The target is a bacterial TfoX N-terminal domain-containing protein.

Target sequence: MTSDERYAELVKAYLIQPGVSQEGRGFGASSLRVGGRIFAMLSSSGQFVVKLPGRRVKELIASGDGDRFDPRGGRPLKEWLALRDSSSQDWDALTREALEFVRSNSS

Starting nanobody, numbered sequentially along the chain: DVQLVESGGGLVQPGGSLRLSCAASGRTSGIYAMGWFRQAPGKAREFVVAITRDGDTADAVSLEGRFTISRDNAKNTVYLQINSLRPEDTAVYYCASALRGDLFSLVPANSYNYWGQGTLVTVSS

Predicted starting complex, target first:
Amino acid sequence: MTSDERYAELVKAYLIQPGVSQEGRGFGASSLRVGGRIFAMLSSSGQFVVKLPGRRVKELIASGDGDRFDPRGGRPLKEWLALRDSSSQDWDALTREALEFVRSNSS
Amino acid sequence: DVQLVESGGGLVQPGGSLRLSCAASGRTSGIYAMGWFRQAPGKAREFVVAITRDGDTADAVSLEGRFTISRDNAKNTVYLQINSLRPEDTAVYYCASALRGDLFSLVPANSYNYWGQGTLVTVSS
């Protein structure tokens, strides 16, 4: 199963949840949003990316499951994790964490 | 055109806090995102944090979560809350606005269309 197919299954599961949407069209526009804010996406390079608390991002890096998402080679970001292809982390579990994190930080 | 005016800089003790403000005026309806950058003496201007129209945020990890952006939609103003100030935080802090892009394209300074004059933060030792 490709990353695109895996992500498409997540999108189908999460779009039915209250307040969840997928805005825009075309490449990079397929991000999952709650209250208009991104909690999960598939990057243009096929990386699964989630917004998580900084401590959680740090844990996932330490376990070898991900890296900080830095698509422009710039300054690393605190709350954006790109999951490694080699990771055995459950994408659905990470997506649930991200949804709750972003939903609870209502602004 | 958009005008940006920063305020709130000053001299502060290590461990202290400051809240910087950036008021946007002019043609603000086209603003997609606002960001904060800083420039220490002899260093390049560097990304601190950004917020989009939709409320998406990204902040530099090296700042250890000490810098929090927020916005007041009614006032076209963004704020930078700086906590646990350290001498290395001494810099001129710049507000910037971008008319287009996505959250991750907002890390490079050249993605921003309008810039304020900056406000100096000095952390004494």

All structures and effects described here are computed predictions, judged at the binding interface, and none has been measured.

The first mutant changes aspartate 56 to leucine in the nanobody's CDR2. The aspartate forms a salt bridge with the target's Arg33, lies against Arg37 and Ile38, and hydrogen-bonds to the Ile38 backbone. Predicted binding is far weaker than for the starting design. The mutant cannot be placed reliably on the target, so there are no new contacts to read, but leucine can neither pair with an arginine nor accept a hydrogen bond through its side chain, which probably explains the loss.

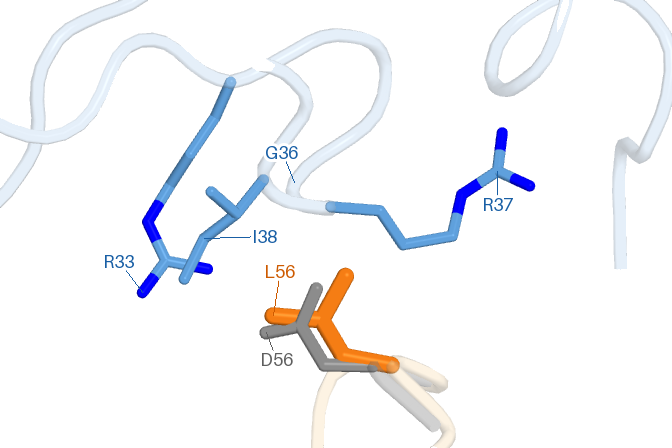
Aspartate 56 (gray) to leucine (orange), overlaid on the earlier pose, with target residues Arg33, Arg37 and Ile38 in blue. Throughout, dashed lines are the polar contacts of just the one model drawn; the description keeps to bonds found in a majority of the models.

In CDR3, phenylalanine 104 goes to isoleucine. The ring sits in a hydrophobic patch made by the target's Met41, Phe69, Pro71, Leu77 and Trp80. This mutant ranks far lower than the starting design and yields no dependable complex. Hydrophobicity alone seems insufficient here: a shorter, branched side chain presumably cannot cover the surface that a flat ring does.

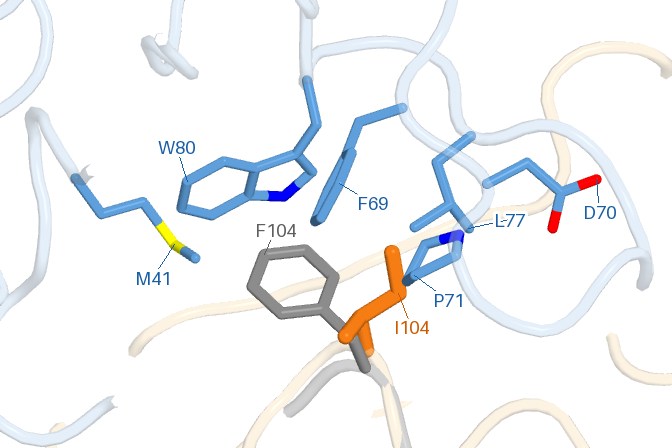
Phenylalanine 104 to isoleucine, overlaid on the earlier pose, among target Met41, Phe69, Pro71, Leu77 and Trp80.

Further along CDR3, proline 108 to leucine replaces a residue that has no consistent contact with the target. The predicted effect is positive, and this becomes the best design so far. Leu108 rests against the target's Arg72 and Arg75, and the neighboring Val107 now reaches Arg72 as well. Arginine has an aliphatic stem that a leucine can lie along, which may account for the gain, as may releasing the proline's restraint on the loop. The improvement comes even though framework residues Glu46 and Phe47 lose their hold on Arg75.

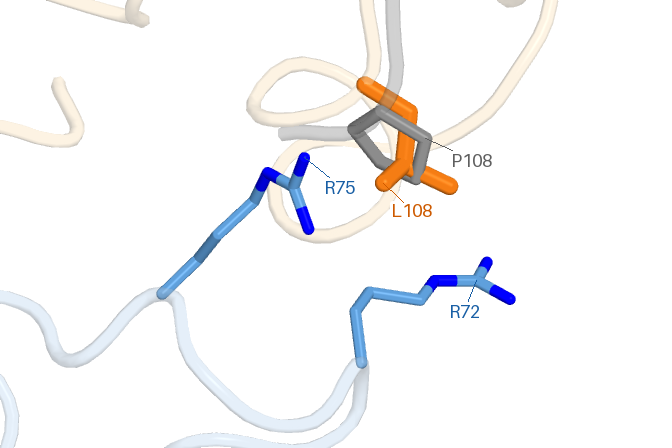
Proline 108 to leucine, beside target Arg72 and Arg75.

With Leu108 carried forward, the next mutation is arginine 53 to lysine, at a CDR2 position that makes no stable contact. The ranking is essentially unchanged. Lysine does not engage the target either, so trading one positive side chain for another appears to matter little here.

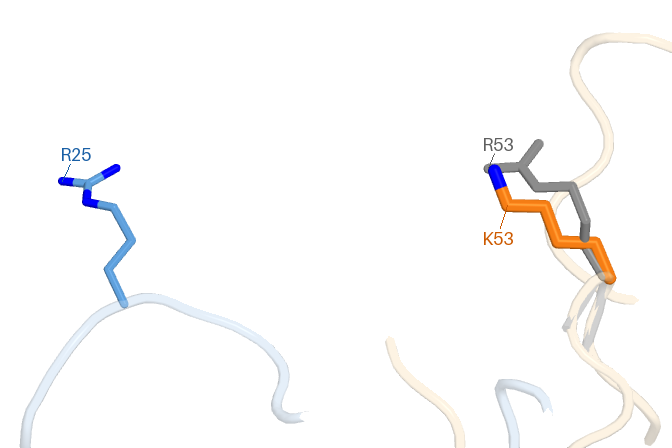
Arginine 53 to lysine, shown with target Arg25.

Phenylalanine 104 to asparagine returns to the hydrophobic patch, where in the best design so far the ring also touches the target's Phe27. The result is a much poorer predicted binder, with no trustworthy binding mode. A small polar amide would likely leave the patch unfilled and find little there to repay the cost of shedding its water.

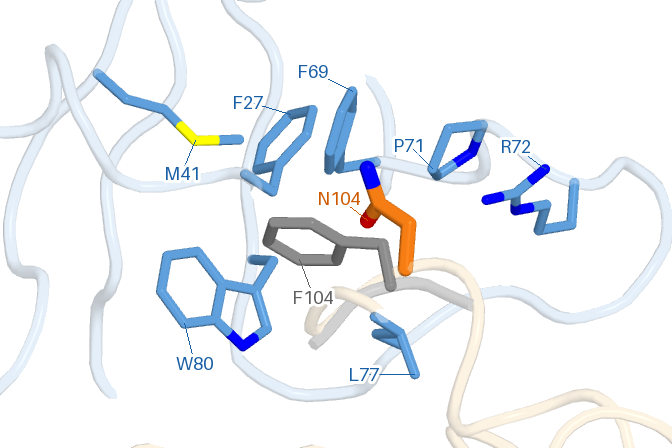
Phenylalanine 104 to asparagine, overlaid on the earlier pose, with target Phe27, Met41, Phe69, Leu77 and Trp80.

Phenylalanine 104 to tyrosine adds a hydroxyl to the ring that occupies this same patch. Predicted binding is far weaker, and the nanobody's placement becomes uncertain. Since the aromatic ring is preserved, the hydroxyl is the natural suspect. The site may have no room for it, or may bury it without a hydrogen-bonding partner.

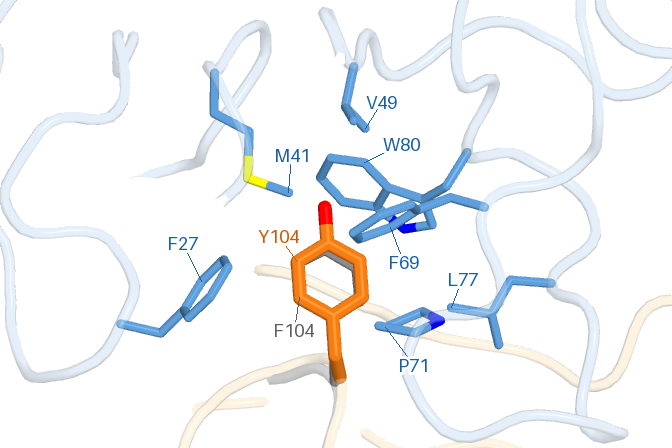
Phenylalanine 104 to tyrosine, overlaid on the earlier pose, with target Phe27, Met41, Val49, Phe69 and Trp80.

Back in CDR2, aspartate 54 to tyrosine alters a residue that forms a salt bridge with the target's Arg33. The mutant ranks about level with the best design so far and is not kept. The tyrosine only grazes Arg33, Gly35, Gly36 and Arg37. Either this salt bridge contributes little, or those light contacts make up for it.

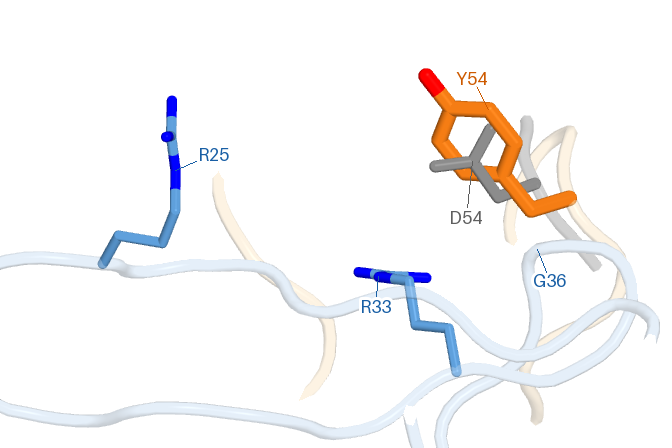
Aspartate 54 to tyrosine, near target Arg25, Arg33 and Gly36.

Serine 105 to proline changes a CDR3 residue that just brushes the target's Arg72. The predicted effect is strongly negative, and no reliable complex emerges. So slight a contact hardly explains this. More plausibly, proline restricts the backbone and removes its amide hydrogen, distorting the loop right beside Phe104.

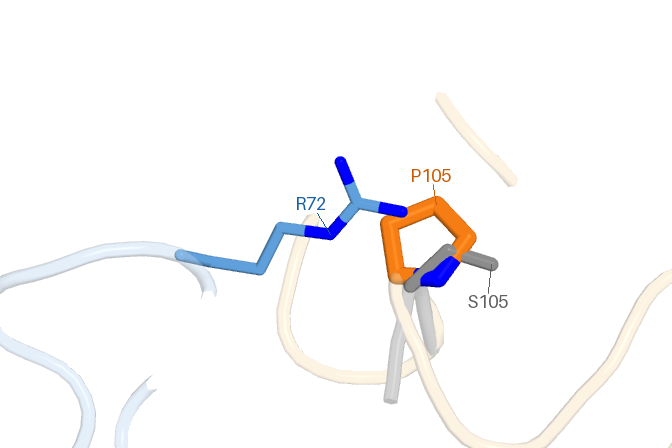
Serine 105 to proline, overlaid on the earlier pose, next to target Arg72.

Aspartate 54 to glutamate lengthens the CDR2 side chain that pairs with the target's Arg33, keeping its charge. Predicted binding stays about the same, and the aspartate remains. Glutamate makes only glancing contact with Arg33, Gly36 and Arg37, without a steady salt bridge, again suggesting that this ion pair is dispensable.

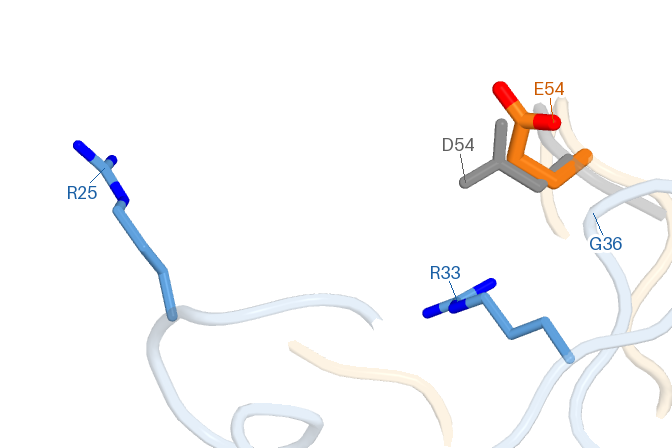
Aspartate 54 to glutamate, near target Arg25, Arg33 and Gly36.

Aspartate 54 to asparagine keeps the size of that side chain but removes the charge facing Arg33. The predicted effect is neutral, so the best design so far stands. Asparagine skims the target's Arg33, Gly35, Gly36 and Arg37, while in CDR3 Asp102 and Phe104 lose their packing against target Phe27. Position 54 thus tolerates aromatic, acidic and neutral polar residues, perhaps because Asp56 already provides Arg33 with a partner.

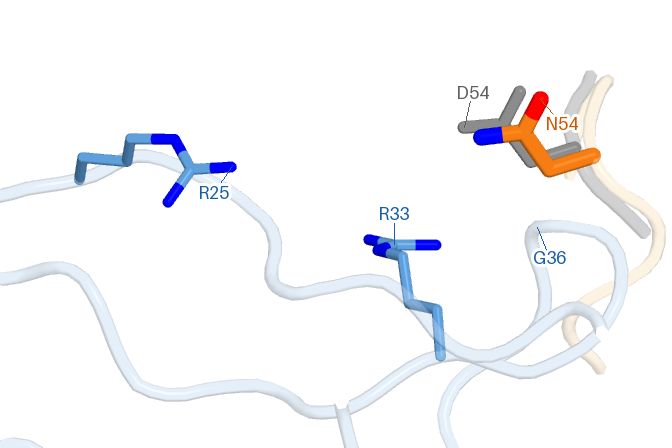
Aspartate 54 to asparagine, near target Arg25, Arg33 and Gly36.

Also in CDR2, alanine 58 to leucine enlarges a side chain whose methyl group touches the target's Leu77. This mutant ranks higher and becomes the best design so far, now carrying both Leu58 and Leu108. The leucine keeps Leu77 and extends to Trp80, probably filling out the hydrophobic cluster that Phe104 also joins. Elsewhere, Glu46 regains its packing and salt bridge with target Arg75, and Phe47 its backbone hydrogen bond to that residue, while Val107 lets go of Arg72 and Leu108 of Arg75. That rearrangement may also contribute.

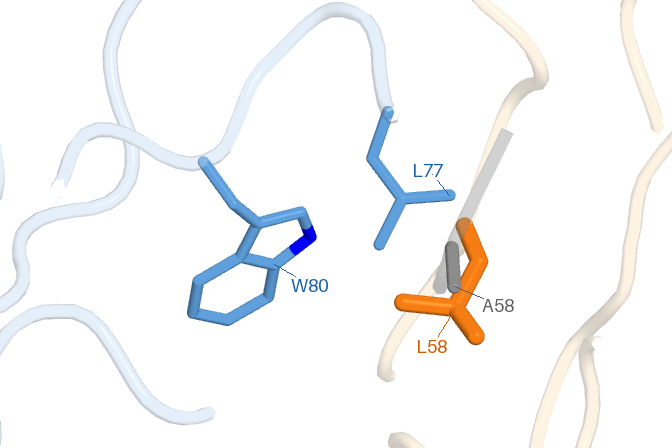
Alanine 58 to leucine, with target Leu77 and Trp80.

In CDR1, tyrosine 32 to phenylalanine removes the hydroxyl from a residue with no persistent target contact. It makes no appreciable difference to the ranking, and the tyrosine stays. The phenylalanine is likewise clear of the target, consistent with a position outside the interface.

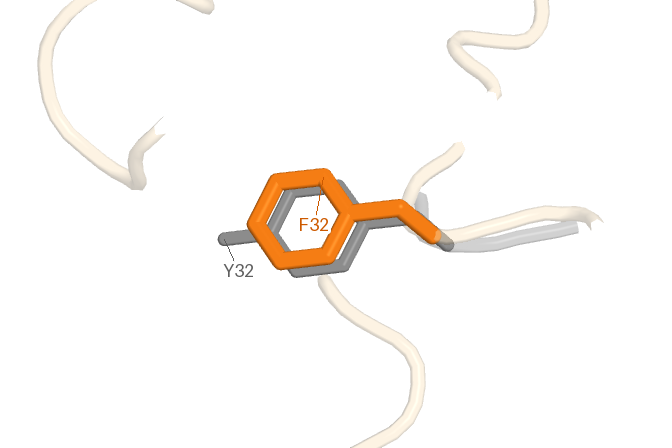
Tyrosine 32 to phenylalanine, with no target residue close enough to draw.

Valine 107 to leucine extends a CDR3 side chain that lightly touches the target's Arg72, Gly74, Arg75 and Leu77. The mutant is a poorer predicted binder than the best design so far. Leucine does pack more fully, against Pro71, Arg72, Arg75 and Leu77, and Phe104 gains a backbone hydrogen bond to Arg72. However, Arg75 loses its packing and salt bridge with Glu46 and its hydrogen bond with Phe47. The extra bulk may shift the arginine away from the framework, costing more than the new contacts return.

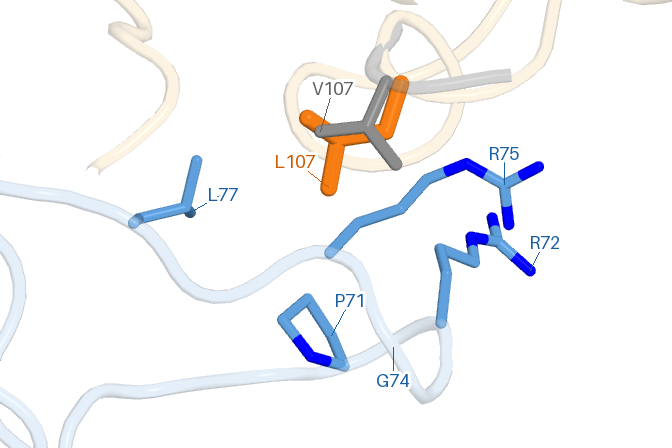
Valine 107 to leucine, among target Pro71, Arg72, Gly74, Arg75 and Leu77.

Aspartate 59 to leucine changes a CDR2 residue that shares a backbone-to-backbone hydrogen bond with the target's Lys78 and sits near the similarly charged Glu79. Predicted binding is weaker, despite removal of that apparent repulsion. The backbone bond survives, Val107 gains contacts with target Arg72 and Arg75, and Leu108 meets Arg75, but the Glu46 salt bridge and Phe47 hydrogen bond to Arg75 disappear. The local contacts do not explain the drop, though the change around Arg75 might.

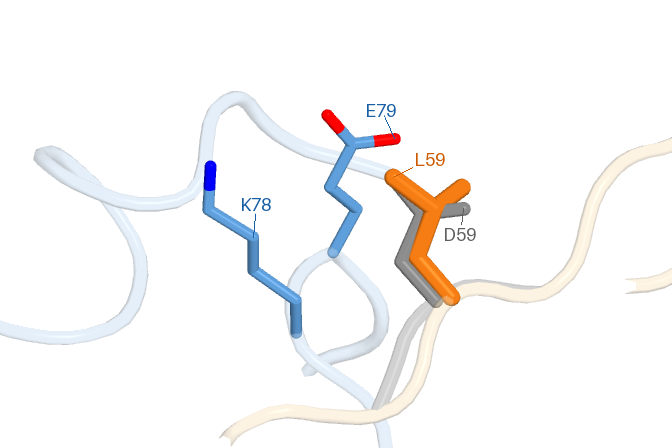
Aspartate 59 to leucine, beside target Lys78 and Glu79.

Leucine 58 to valine shortens the CDR2 side chain that spans the target's Leu77 and Trp80. It ranks lower than the best design so far. Like the original alanine, valine reaches only Leu77. The Glu46 salt bridge and Phe47 hydrogen bond to Arg75 are lost, as Val107 returns to Arg72 and Leu108 to Arg75. This largely reverses the changes that came with Leu58, suggesting that reach matters at this position.

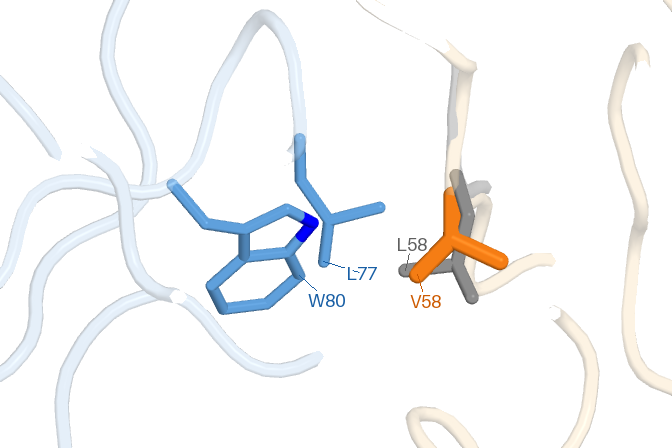
Leucine 58 to valine, with target Leu77 and Trp80.

Leucine 58 to isoleucine presents the same volume to Leu77 and Trp80, with the branch moved closer to the backbone. The predicted effect is negative, so Leu58 stays. Isoleucine still contacts both target residues and Val107 picks up Arg72, but Glu46 and Phe47 no longer pack against Arg75. Simply reaching Trp80 is apparently not enough, and leucine's shape may let the surrounding interface settle better.

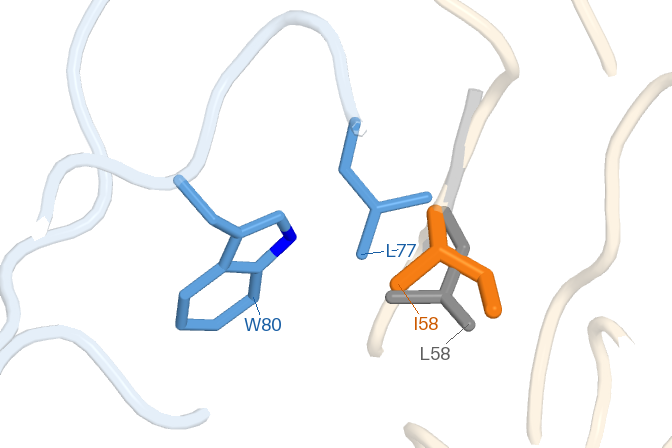
Leucine 58 to isoleucine, with target Leu77 and Trp80.

Phenylalanine 104 to glycine removes the CDR3 side chain that nestles among the target's Phe27, Met41, Phe69, Pro71, Leu77 and Trp80. This mutant ranks far lower and has no convincing docked structure. Glycine would leave the patch empty and probably loosen the loop, in keeping with a site that needs the particular size and shape of a phenyl ring.

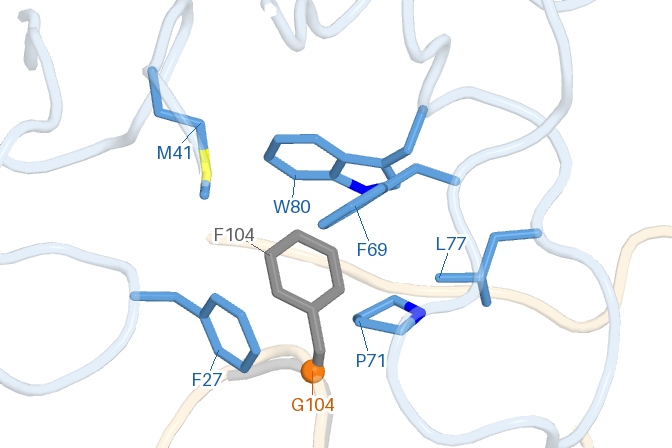
Phenylalanine 104 to glycine, overlaid on the earlier pose, with target Phe27, Met41, Phe69, Pro71, Leu77 and Trp80.

The best design overall combines proline 108 to leucine with alanine 58 to leucine. It is a far better predicted binder than the starting nanobody, and its interface is modelled with confidence.

Final sequence: DVQLVESGGGLVQPGGSLRLSCAASGRTSGIYAMGWFRQAPGKAREFVVAITRDGDTLDAVSLEGRFTISRDNAKNTVYLQINSLRPEDTAVYYCASALRGDLFSLVLANSYNYWGQGTLVTVSS

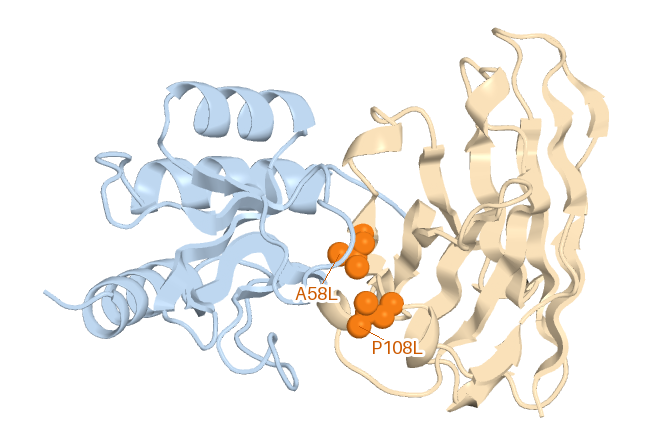
The whole final complex, with the target in pale blue, the nanobody in pale orange, and its Leu58 and Leu108 side chains as orange spheres.

Against this target, the predictions favor a closely fitted hydrophobic center with polar contacts around it. Position 104 needs phenylalanine, among the residues tried, to fill the patch around the target's Met41, Phe69, Leu77 and Trp80. Leucine is preferred at 58, where it touches Leu77 and joins Leu103 against Trp80, and it improves on proline at 108, where it lies along target Arg72. Aspartate is favored at 56, engaging Arg33 and the Ile38 backbone. Thr57, Asp59 and Val61 add hydrogen bonds to the target's Lys51, Lys78 and Pro76, respectively, and Asp102 pairs with Arg72. The framework holds Arg75 through Glu46, Phe47 and Ser62, an arrangement that loosens in several poorer mutants, although the gain with Leu108 shows that part of it can be traded away.

Positions 32, 53 and 54 tolerate the changes tried but gain nothing from them. The predictions argue against a smaller or more polar residue at 104, proline at 105, leucine in place of the aspartates at 56 or 59, a short or beta-branched side chain at 58, and added bulk at 107, even where it brings more contact with the target.